# Editing a nanobody against a DUF2922 domain-containing protein

The target is a DUF2922 domain-containing protein from Lactobacillaceae, possibly one domain of a longer chain.

Target sequence: MKQLQMSFNNNEGKKTNLVLAEVKQDLDAETVKGAMQQLTDSQLFIKDGVSLYAEVLGAKYVERIVTEVFETPATA

Starting nanobody: QVQLQESGGGLVQAGGSLRLSCAASGSDFSILADGWYRQAPGKEREFVAAIASDGITNYADSVKGRFTISRDNAKNTVYLQMNSLKPEDTAVYYCAVIAIHPPRSLYWGQGTQVTVSS

Predicted structure:
């Protein structure tokens, strides 16, 4: 299952990510952008004068694939 | 459609504690952030606390150190633990949710009364 990584700039130009681990896998761009814009407009996460989610940058589905190169068998 | 069910309000003496709950239900939604607001009689609604889906929190200065926001992802429920309550905390408390769910992204609860007697 892929995670949804939503990227924002804070109001100092630094990138902040918001990641959903359990999410519908086929969301369209308009739906995701609309929710991200609502978070930006809410200003809920202002810390020390810095708005963490000030500008929507984009969103992507991300998965981590671990391919085993080897595993040492346990010795009895 | 996302529906919010608030609970846990009531009457408590100053110095006491209450825990508010806000359970989100519906289909095909994912929560980005949860928040609590409050409105006392004759005052504007004010921010209390918020939690993002990744666990980042924010609190109003007036409640820092006394209130704790948390979420149970399996139940889609946000909690507000309110300790060391003061009479000035008396208000109707509203749960708000920002979710991925077309056509709307912002949902509000109907409010729960918290009354703190001196």
């Amino acid at each position: 299952m892929k995670q949804l990584q939503m990227s924002f700039n804070n109001n100092e130009g630094k990138k902040t990510n918001l990641v959903l681990a359990e999410v519908k896998q086929d969301l369209d761009a308009e739906t995701v952008k609309g929710a991200m814009q609502q978070l930006t407009d809410s200003q809920l996460f202002i810390k020390d004068g810095v708005s963490l989610y000030a500008e929507v940058l984009g969103a992507k589905y991300v998965e981590r694939i671990v391919t085993e190169v080897f595993e040492t068998p346990a010795t009895a | 459609q996302v529906q919010l069910q608030e609970s846990g309000g009531g009457l408590v003496q100053a110095g006491g504690s209450l825990r508010l709950s806000c359970a989100a239900s519906g289909s095909d939604f994912s929560i980005l952030a949860d928040g609590w607001y409050r409105q006392a009689p004759g005052k504007e609604r004010e921010f209390v606390a918020a939690i993002a889906s990744d666990g980042i929190t924010n609190y109003a200065d007036s409640v820092k150190g006394r209130f704790t926001i948390s979420r149970d992802n399996a139940k889609n429920t946000v909690y507000l633990q309110m300790n060391s309550l003061k009479p000035e905390d008396t208000a109707v408390y509203y749960c708000a949710v920002i979710a991925i769910h077309p056509p709307r992204s912002l949902y509000w609860g109907q409010g729960t009364q918290v009354t703190v007697s001196s």

Every structure and every verdict on binding below is computed, not measured.

## 1. Ser30 to Trp

Residues are numbered sequentially along each chain. Ser30 lies in the nanobody's CDR1, where it only grazes target residues Leu20, Glu22, Val23 and Lys24. The edit replaces this small polar side chain with a large aromatic one.

The mutant is predicted to bind better and becomes the running best. Trp30 now lies against the target's Val23, Lys24 and Leu27. The likely reason is size: a broad aromatic ring covers a surface that serine hardly reaches.

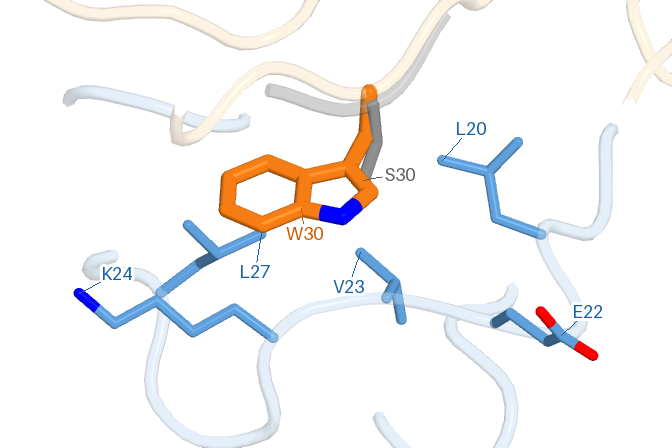
Ser30 to Trp, with the old side chain in gray, the new one in orange and target residues Leu20, Glu22, Val23, Lys24 and Leu27 in blue. The close-ups each come from a single predicted structure, whose polar contacts are dashed; the description keeps to bonds found in a majority of the models.

## 2. Ser53 to Ile

Ser53, in CDR2, makes only slight contact with the target's Leu18, Val19 and Leu20. The edit puts a branched, greasy side chain beside these apolar residues.

This mutant is predicted to bind about as well as the running best, which stays as it was. Ile53 does pack against the target's Leu18 and Leu20. Nearby, the binder's Asp54 gains a hydrogen bond to target Tyr53, and its Asn58 gains packing on Leu44. The contacts alone don't explain why these additions bring no predicted gain.

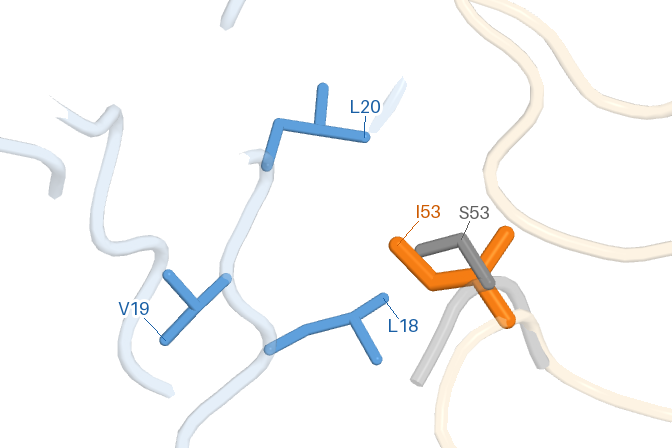
Ser53 to Ile beside target residues Leu18, Val19 and Leu20.

## 3. Ala50 to Asn

Ala50 sits in CDR2 against the target's Leu44 and Phe45. Asparagine is larger and polar, and could offer a hydrogen bond where alanine offers only a methyl group.

The mutant is predicted to bind far worse, so the edit is dropped. Asn50 does form a hydrogen bond to the backbone of target Leu44 and still touches Phe45, but the packing on Leu44 is gone. The binder's Asn58 also loses its contact with Phe45. A plausible reading is that a bulkier, polar group disturbs a snug, largely apolar contact, and one hydrogen bond doesn't repay the cost.

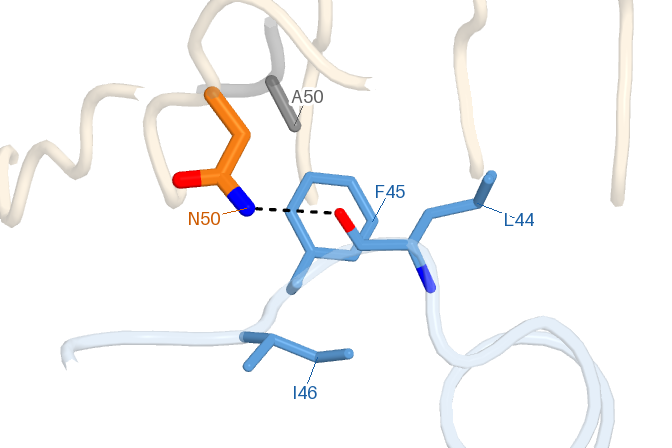
Ala50 to Asn beside target residues Leu44, Phe45 and Ile46.

## 4. Leu106 to Thr

Near the end of CDR3, Leu106 rests against the target's Gln38. Threonine is smaller and brings a hydroxyl group to face that polar side chain.

Predicted binding is about the same, and the running best is kept. Thr106 replaces the packing with a hydrogen bond to Gln38. The two kinds of contact may roughly offset each other here.

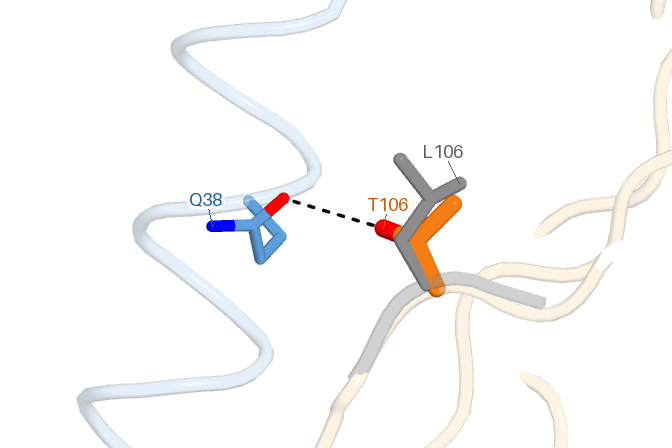
Leu106 to Thr beside target residue Gln38.

## 5. Ile56 to Leu

Ile56, in CDR2, packs against the target's Leu52. Leucine has the same number of carbons, branched differently.

No real change in binding is predicted, and the running best stands. Leu56 reaches Phe45 as well as Leu52 on the target, while the binder's Leu32, over in CDR1, loses its contact with Leu20. Since the two side chains are alike in size and greasiness, a near tie is unsurprising.

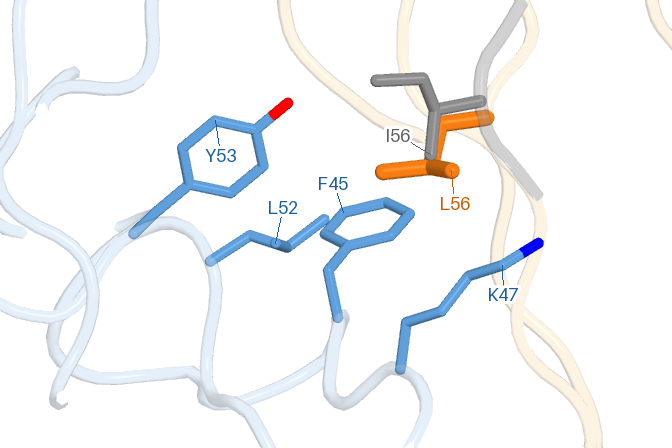
Ile56 to Leu beside target residues Phe45, Lys47, Leu52 and Tyr53.

## 6. Ile100 to Thr

Ile100 is in CDR3 and packs on the target's Leu27 and Ala35. Threonine keeps a branched shape but swaps part of the hydrocarbon for a hydroxyl.

The mutant is predicted to bind worse and isn't carried forward. Thr100 still touches Leu27 but no longer Ala35, and the binder's Leu32 loses its contact with target Leu20. The likely cause is a smaller, more polar side chain among apolar neighbors.

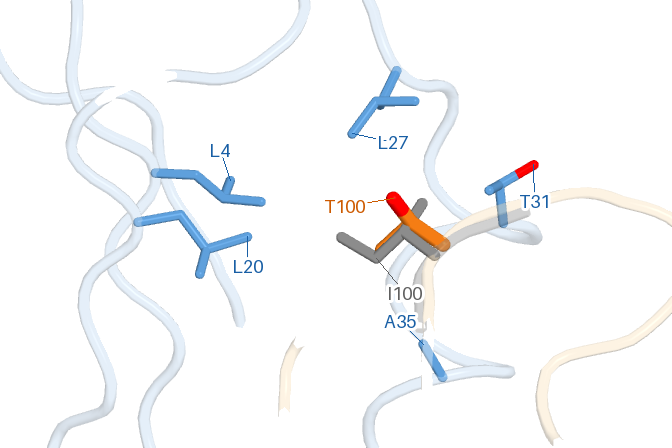
Ile100 to Thr beside target residues Leu4, Leu20, Leu27, Thr31 and Ala35.

## 7. Ile100 to Val

The same CDR3 position is edited again, still starting from isoleucine packed on target residues Leu27 and Ala35. Valine stays fully apolar and is just one carbon shorter.

Again the mutant is predicted to bind worse, leaving the running best in place. Yet Val100 keeps both contacts, and the binder's Trp30 even gains a hydrogen bond to the backbone of target Glu22. The contact pattern therefore doesn't account for the loss; slightly poorer filling of the space by a smaller side chain is one possibility.

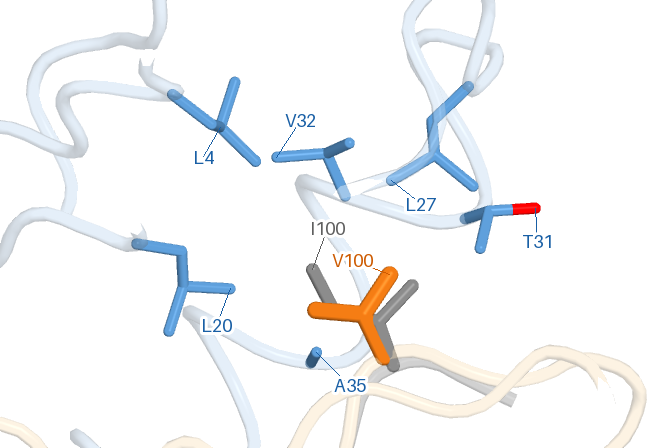
Ile100 to Val beside target residues Leu4, Leu20, Leu27, Thr31, Val32 and Ala35.

## 8. Trp30 to Asp

This edit returns to CDR1, where Trp30 covers the target's Val23, Lys24 and Leu27. Aspartate is much smaller and negatively charged.

It is predicted to bind worse than the running best, which keeps its tryptophan. Asp30 holds on to Val23 and forms a hydrogen bond to the backbone of Lys24, but Leu27 is left uncovered. Elsewhere the binder's Ile100 gains contact with target Thr31. The loss probably reflects the missing aromatic surface.

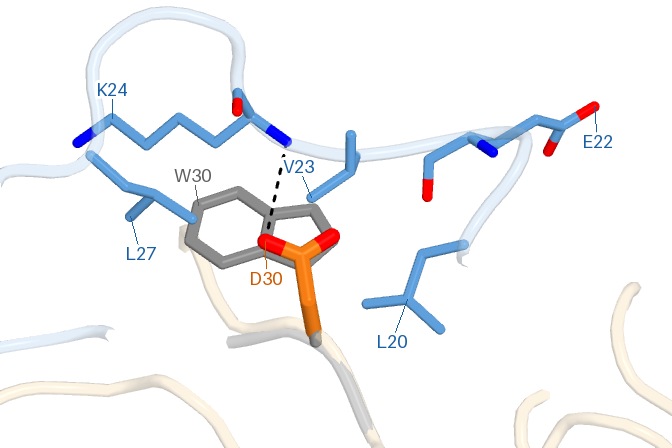
Trp30 to Asp beside target residues Leu20, Glu22, Val23, Lys24 and Leu27.

## 9. Leu32 to Tyr, Ser53 to Thr, Ala99 to Leu

Three edits come together. Leu32, in CDR1, packs on the target's Met6, Leu18, Leu20 and Ala35. Ser53, in CDR2, lightly touches Leu18, Val19 and Leu20, and Ala99, in CDR3, lightly touches Ala35.

The triple mutant is predicted to bind far worse and is set aside. The model can't place it on the target reliably, so there are no new contacts to interpret. Nor can the loss be assigned to any one edit, though enlarging a side chain as well buried as Leu32 is a reasonable suspect.

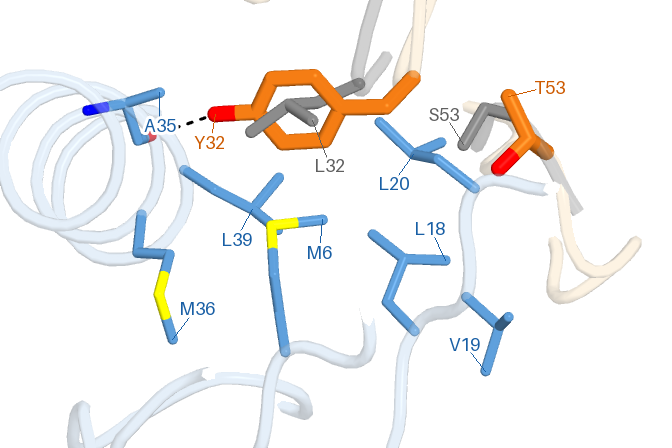
Leu32 to Tyr and Ser53 to Thr, with target residues Met6, Leu18, Val19, Leu20, Ala35, Met36 and Leu39.

## 10. Pro102 to Gln

Pro102, in CDR3, packs on the target's Thr31. Glutamine is longer and can form hydrogen bonds through its side chain.

The mutant is predicted to bind better and is the new running best. Gln102 keeps the packing on Thr31 and adds a hydrogen bond to it. Matching a polar target side chain with a polar partner is the likely benefit.

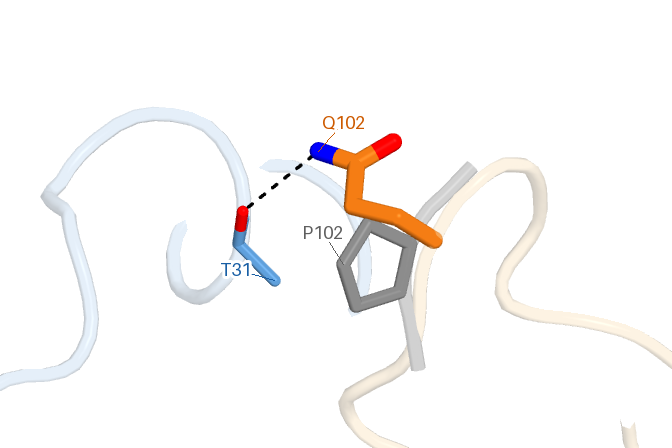
Pro102 to Gln beside target residue Thr31.

## 11. Asn58 to Tyr

Asn58, in CDR2, forms a hydrogen bond to the backbone of target Leu44 and packs on Phe45. Tyrosine offers far more surface, but in a different shape.

This mutant is predicted to bind far worse, and the edit is rejected. Tyr58 spreads over the target's Phe45, Ile46, Lys47 and Leu52, but the hydrogen bond to Leu44 disappears and the binder's Ile56 loses its contact with Leu52. The lost hydrogen bond and the crowding of a neighbor plausibly outweigh the wider contact.

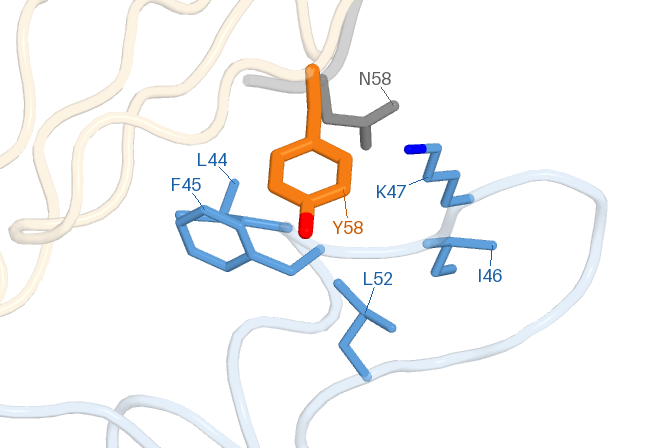
Asn58 to Tyr beside target residues Leu44, Phe45, Ile46, Lys47 and Leu52.

## 12. Ser105 to Pro

In CDR3, Ser105 packs on the target's Ala35 and Gln38 and forms a hydrogen bond to the backbone of Ala35. Proline gives up that bond for a rigid, apolar ring.

The predicted binding hardly moves, and the running best remains. Pro105 touches Gly34, Ala35 and Gln38, while the binder's Ile100 gains contacts with target Thr31 and Val32. Extra packing may be compensating for the lost hydrogen bond.

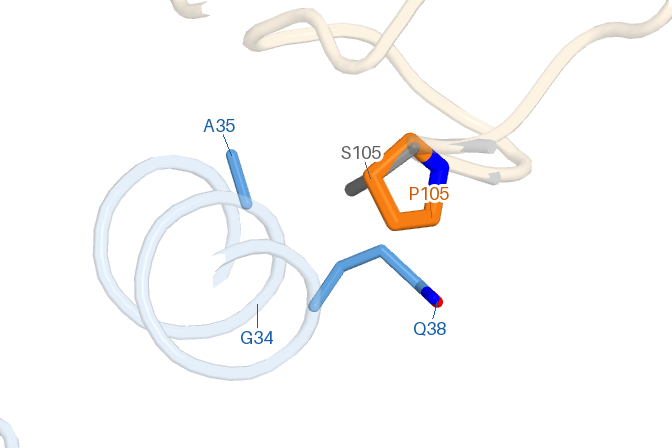
Ser105 to Pro beside target residues Gly34, Ala35 and Gln38.

## 13. Leu32 to Ile

Leu32 is now edited alone. It packs on the target's Met6, Leu18, Leu20 and Ala35, and isoleucine moves the branch point without changing the size.

The mutant is predicted to bind about equally well, so the running best is unchanged. Ile32 gives up Leu18 and gains Leu39, and the binder's Ile100 picks up Thr31 and Val32. Similar bulk and greasiness probably explain the tolerance.

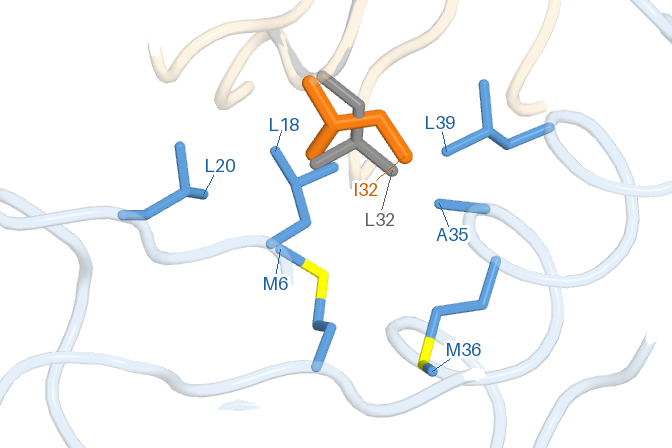
Leu32 to Ile beside target residues Met6, Leu18, Leu20, Ala35, Met36 and Leu39.

## 14. Ile100 to Asn

Ile100 still packs on the target's Leu27 and Ala35 in the running best. Asparagine puts a strongly polar amide in its place.

Binding is predicted to be far worse, and the isoleucine stays. Asn100 keeps only Leu27, and the binder's Leu32 loses target Leu20. An amide in apolar surroundings is a likely culprit.

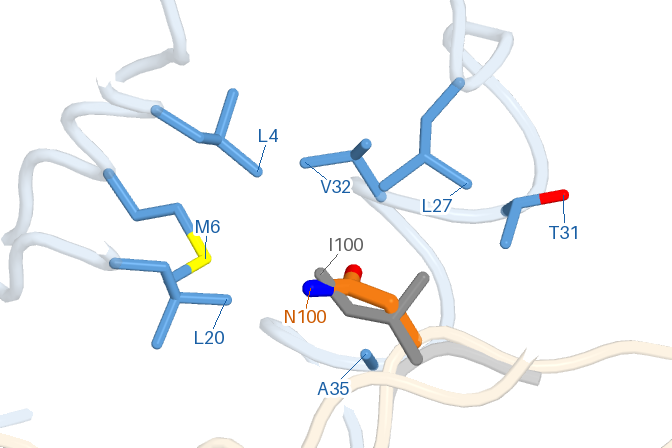
Ile100 to Asn beside target residues Leu4, Met6, Leu20, Leu27, Thr31, Val32 and Ala35.

## 15. Ile56 to Val

Ile56, which packs on the target's Leu52, is trimmed by one carbon.

The mutant is predicted to bind about as well as the running best, which is retained. Val56 makes only light contact with Phe45 and Leu52. This spot seems to depend little on close packing.

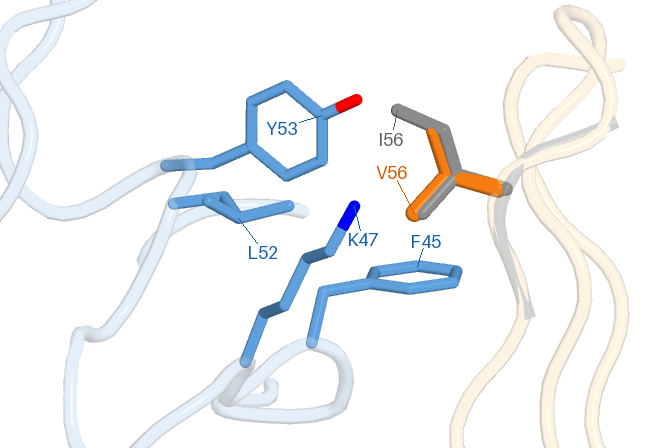
Ile56 to Val beside target residues Phe45, Lys47, Leu52 and Tyr53.

## 16. Ile56 to Thr, His101 to Thr, Ser105 to Pro

This mutant combines three edits. Ile56 packs on the target's Leu52; His101, in CDR3, just touches Thr31; Ser105 packs on Ala35 and Gln38 and hydrogen-bonds to the backbone of Ala35.

Together they are predicted to bind better, and the mutant becomes the running best. Thr56 only skims Phe45 and Leu52, and Thr101 still just touches Thr31. Pro105 packs on Gly34, Ala35 and Gln38. The binder's Ile100 gains Thr31 and Val32, while Gln102 keeps its hydrogen bond to Thr31 but loses the packing. Pro105 alone made no clear difference, and the other two edits were never isolated, so the source of the gain is open.

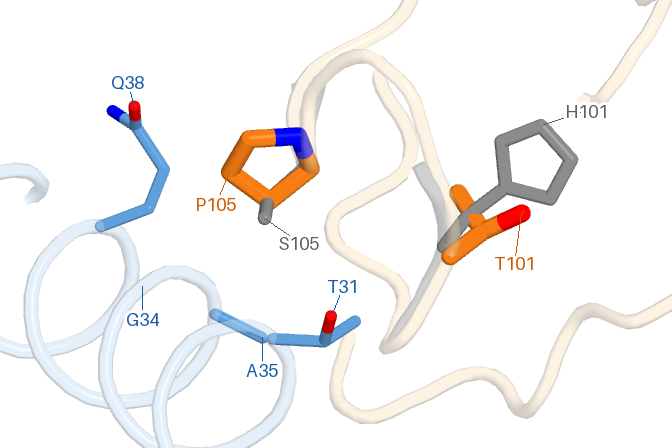
Ser105 to Pro and His101 to Thr, with target residues Thr31, Gly34, Ala35 and Gln38.

## 17. Gln102 to Pro

This edit restores the original proline at position 102, where glutamine now holds a hydrogen bond to the target's Thr31.

Predicted binding is about the same, and the running best keeps Gln102. Pro102 has only faint contact with Thr31. The advantage glutamine showed earlier isn't evident in this altered CDR3, perhaps because its packing on Thr31 had already gone.

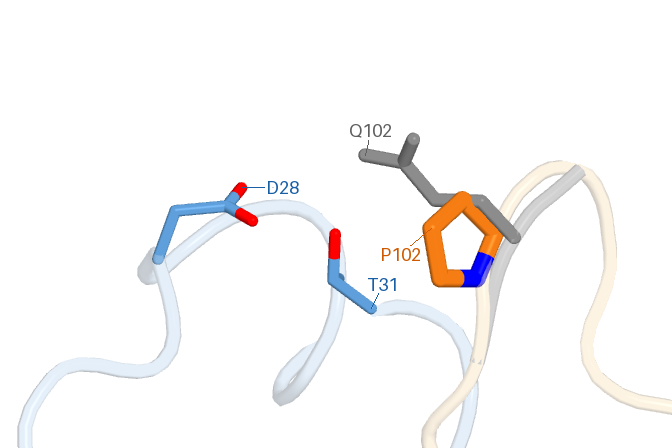
Gln102 to Pro beside target residues Asp28 and Thr31.

## 18. Ala50 to Ser, Ser53 to Phe, Ile98 to Tyr

Again three edits arrive at once. Ala50 packs on the target's Leu44 and Phe45, Ser53 brushes Leu18, Val19 and Leu20, and Ile98, in CDR3, packs on Gln38 and Leu39.

The combination is predicted to bind worse and isn't adopted. Ser50 keeps both contacts and adds a hydrogen bond to the backbone of Leu44; Phe53 packs on Leu20; Tyr98 leaves Leu39 for Ser42 and Leu44 while keeping Gln38. On paper little is lost, so the contacts don't explain the result or single out an edit.

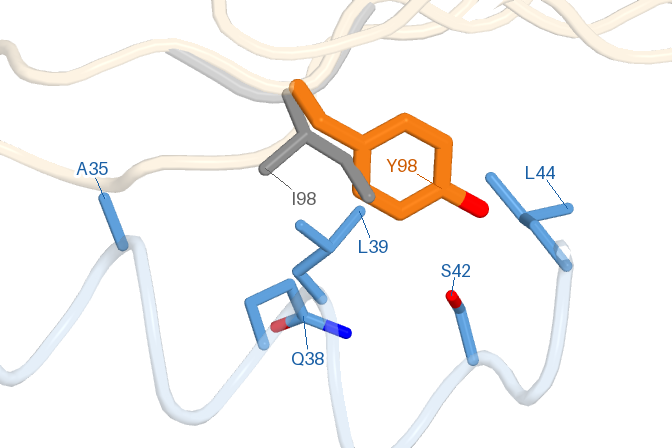
Ile98 to Tyr beside target residues Ala35, Gln38, Leu39, Ser42 and Leu44.

## 19. Ala33 to Glu, Ile51 to Leu, Ile100 to Tyr

Ala33, in CDR1, packs on the target's Phe45, and Ile51, in CDR2, lightly touches the same residue. Ile100 packs on Leu27, Thr31, Val32 and Ala35.

The mutant is predicted to bind far worse, and the running best is unchanged. Its placement on the target is too uncertain to read contacts from. A charge beside Phe45 and a bulky ring at position 100 are both plausible causes, but the edits can't be separated.

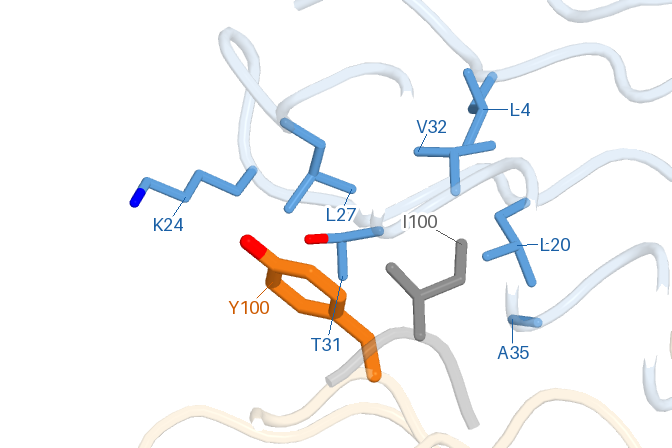
Ile100 to Tyr, laid onto the earlier design's pose, with target residues Leu4, Leu20, Lys24, Leu27, Thr31, Val32 and Ala35.

## The overall best

The best design is the mutant combining Thr56, Thr101 and Pro105 with the earlier Trp30 and Gln102. It is predicted to bind far better than the starting nanobody, with a confidently modelled interface.

Final nanobody: QVQLQESGGGLVQAGGSLRLSCAASGSDFWILADGWYRQAPGKEREFVAAIASDGTTNYADSVKGRFTISRDNAKNTVYLQMNSLKPEDTAVYYCAVIAITQPRPLYWGQGTQVTVSS

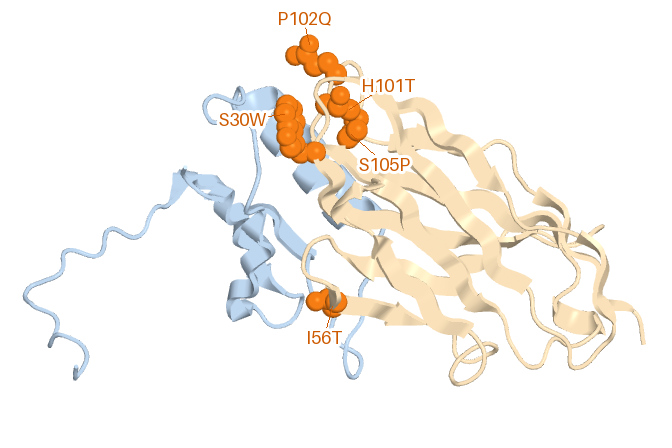
The whole final complex, with the target in pale blue, the nanobody in pale orange and the side chains that differ from the start as orange spheres.

## What this target wants from a binder

The predictions favor an apolar core with a few well-placed polar contacts. Position 100 is the most demanding: isoleucine, set against the target's Leu27 and Ala35, outdoes valine, threonine and asparagine, and tyrosine appears only in a failed combination. Position 32 accepts leucine or isoleucine over the target's Met6, Leu20 and Ala35. At position 30, a broad aromatic side chain over Val23, Lys24 and Leu27 is favored over serine or aspartate.

Around the target's Leu44 and Phe45, the predictions favor a small Ala50 and the hydrogen-bonding Asn58. Asparagine at 50 and tyrosine at 58 are both costly, even though each makes contacts of its own. Serine at 50 remains unresolved, having been tried only in a group.

Other positions are more forgiving. Position 56 takes isoleucine, leucine or valine alike, and position 106 takes leucine or threonine. Glutamine at 102 helps in one background and merely matches proline in another. Proline at 105 is neutral alone but belongs to the best combination.

What to avoid, then, is polarity or lost bulk at 100, and extra bulk at 50 or 58. A new contact is not a gain in itself: several mutants add packing or hydrogen bonds and are still predicted to bind no better, or worse.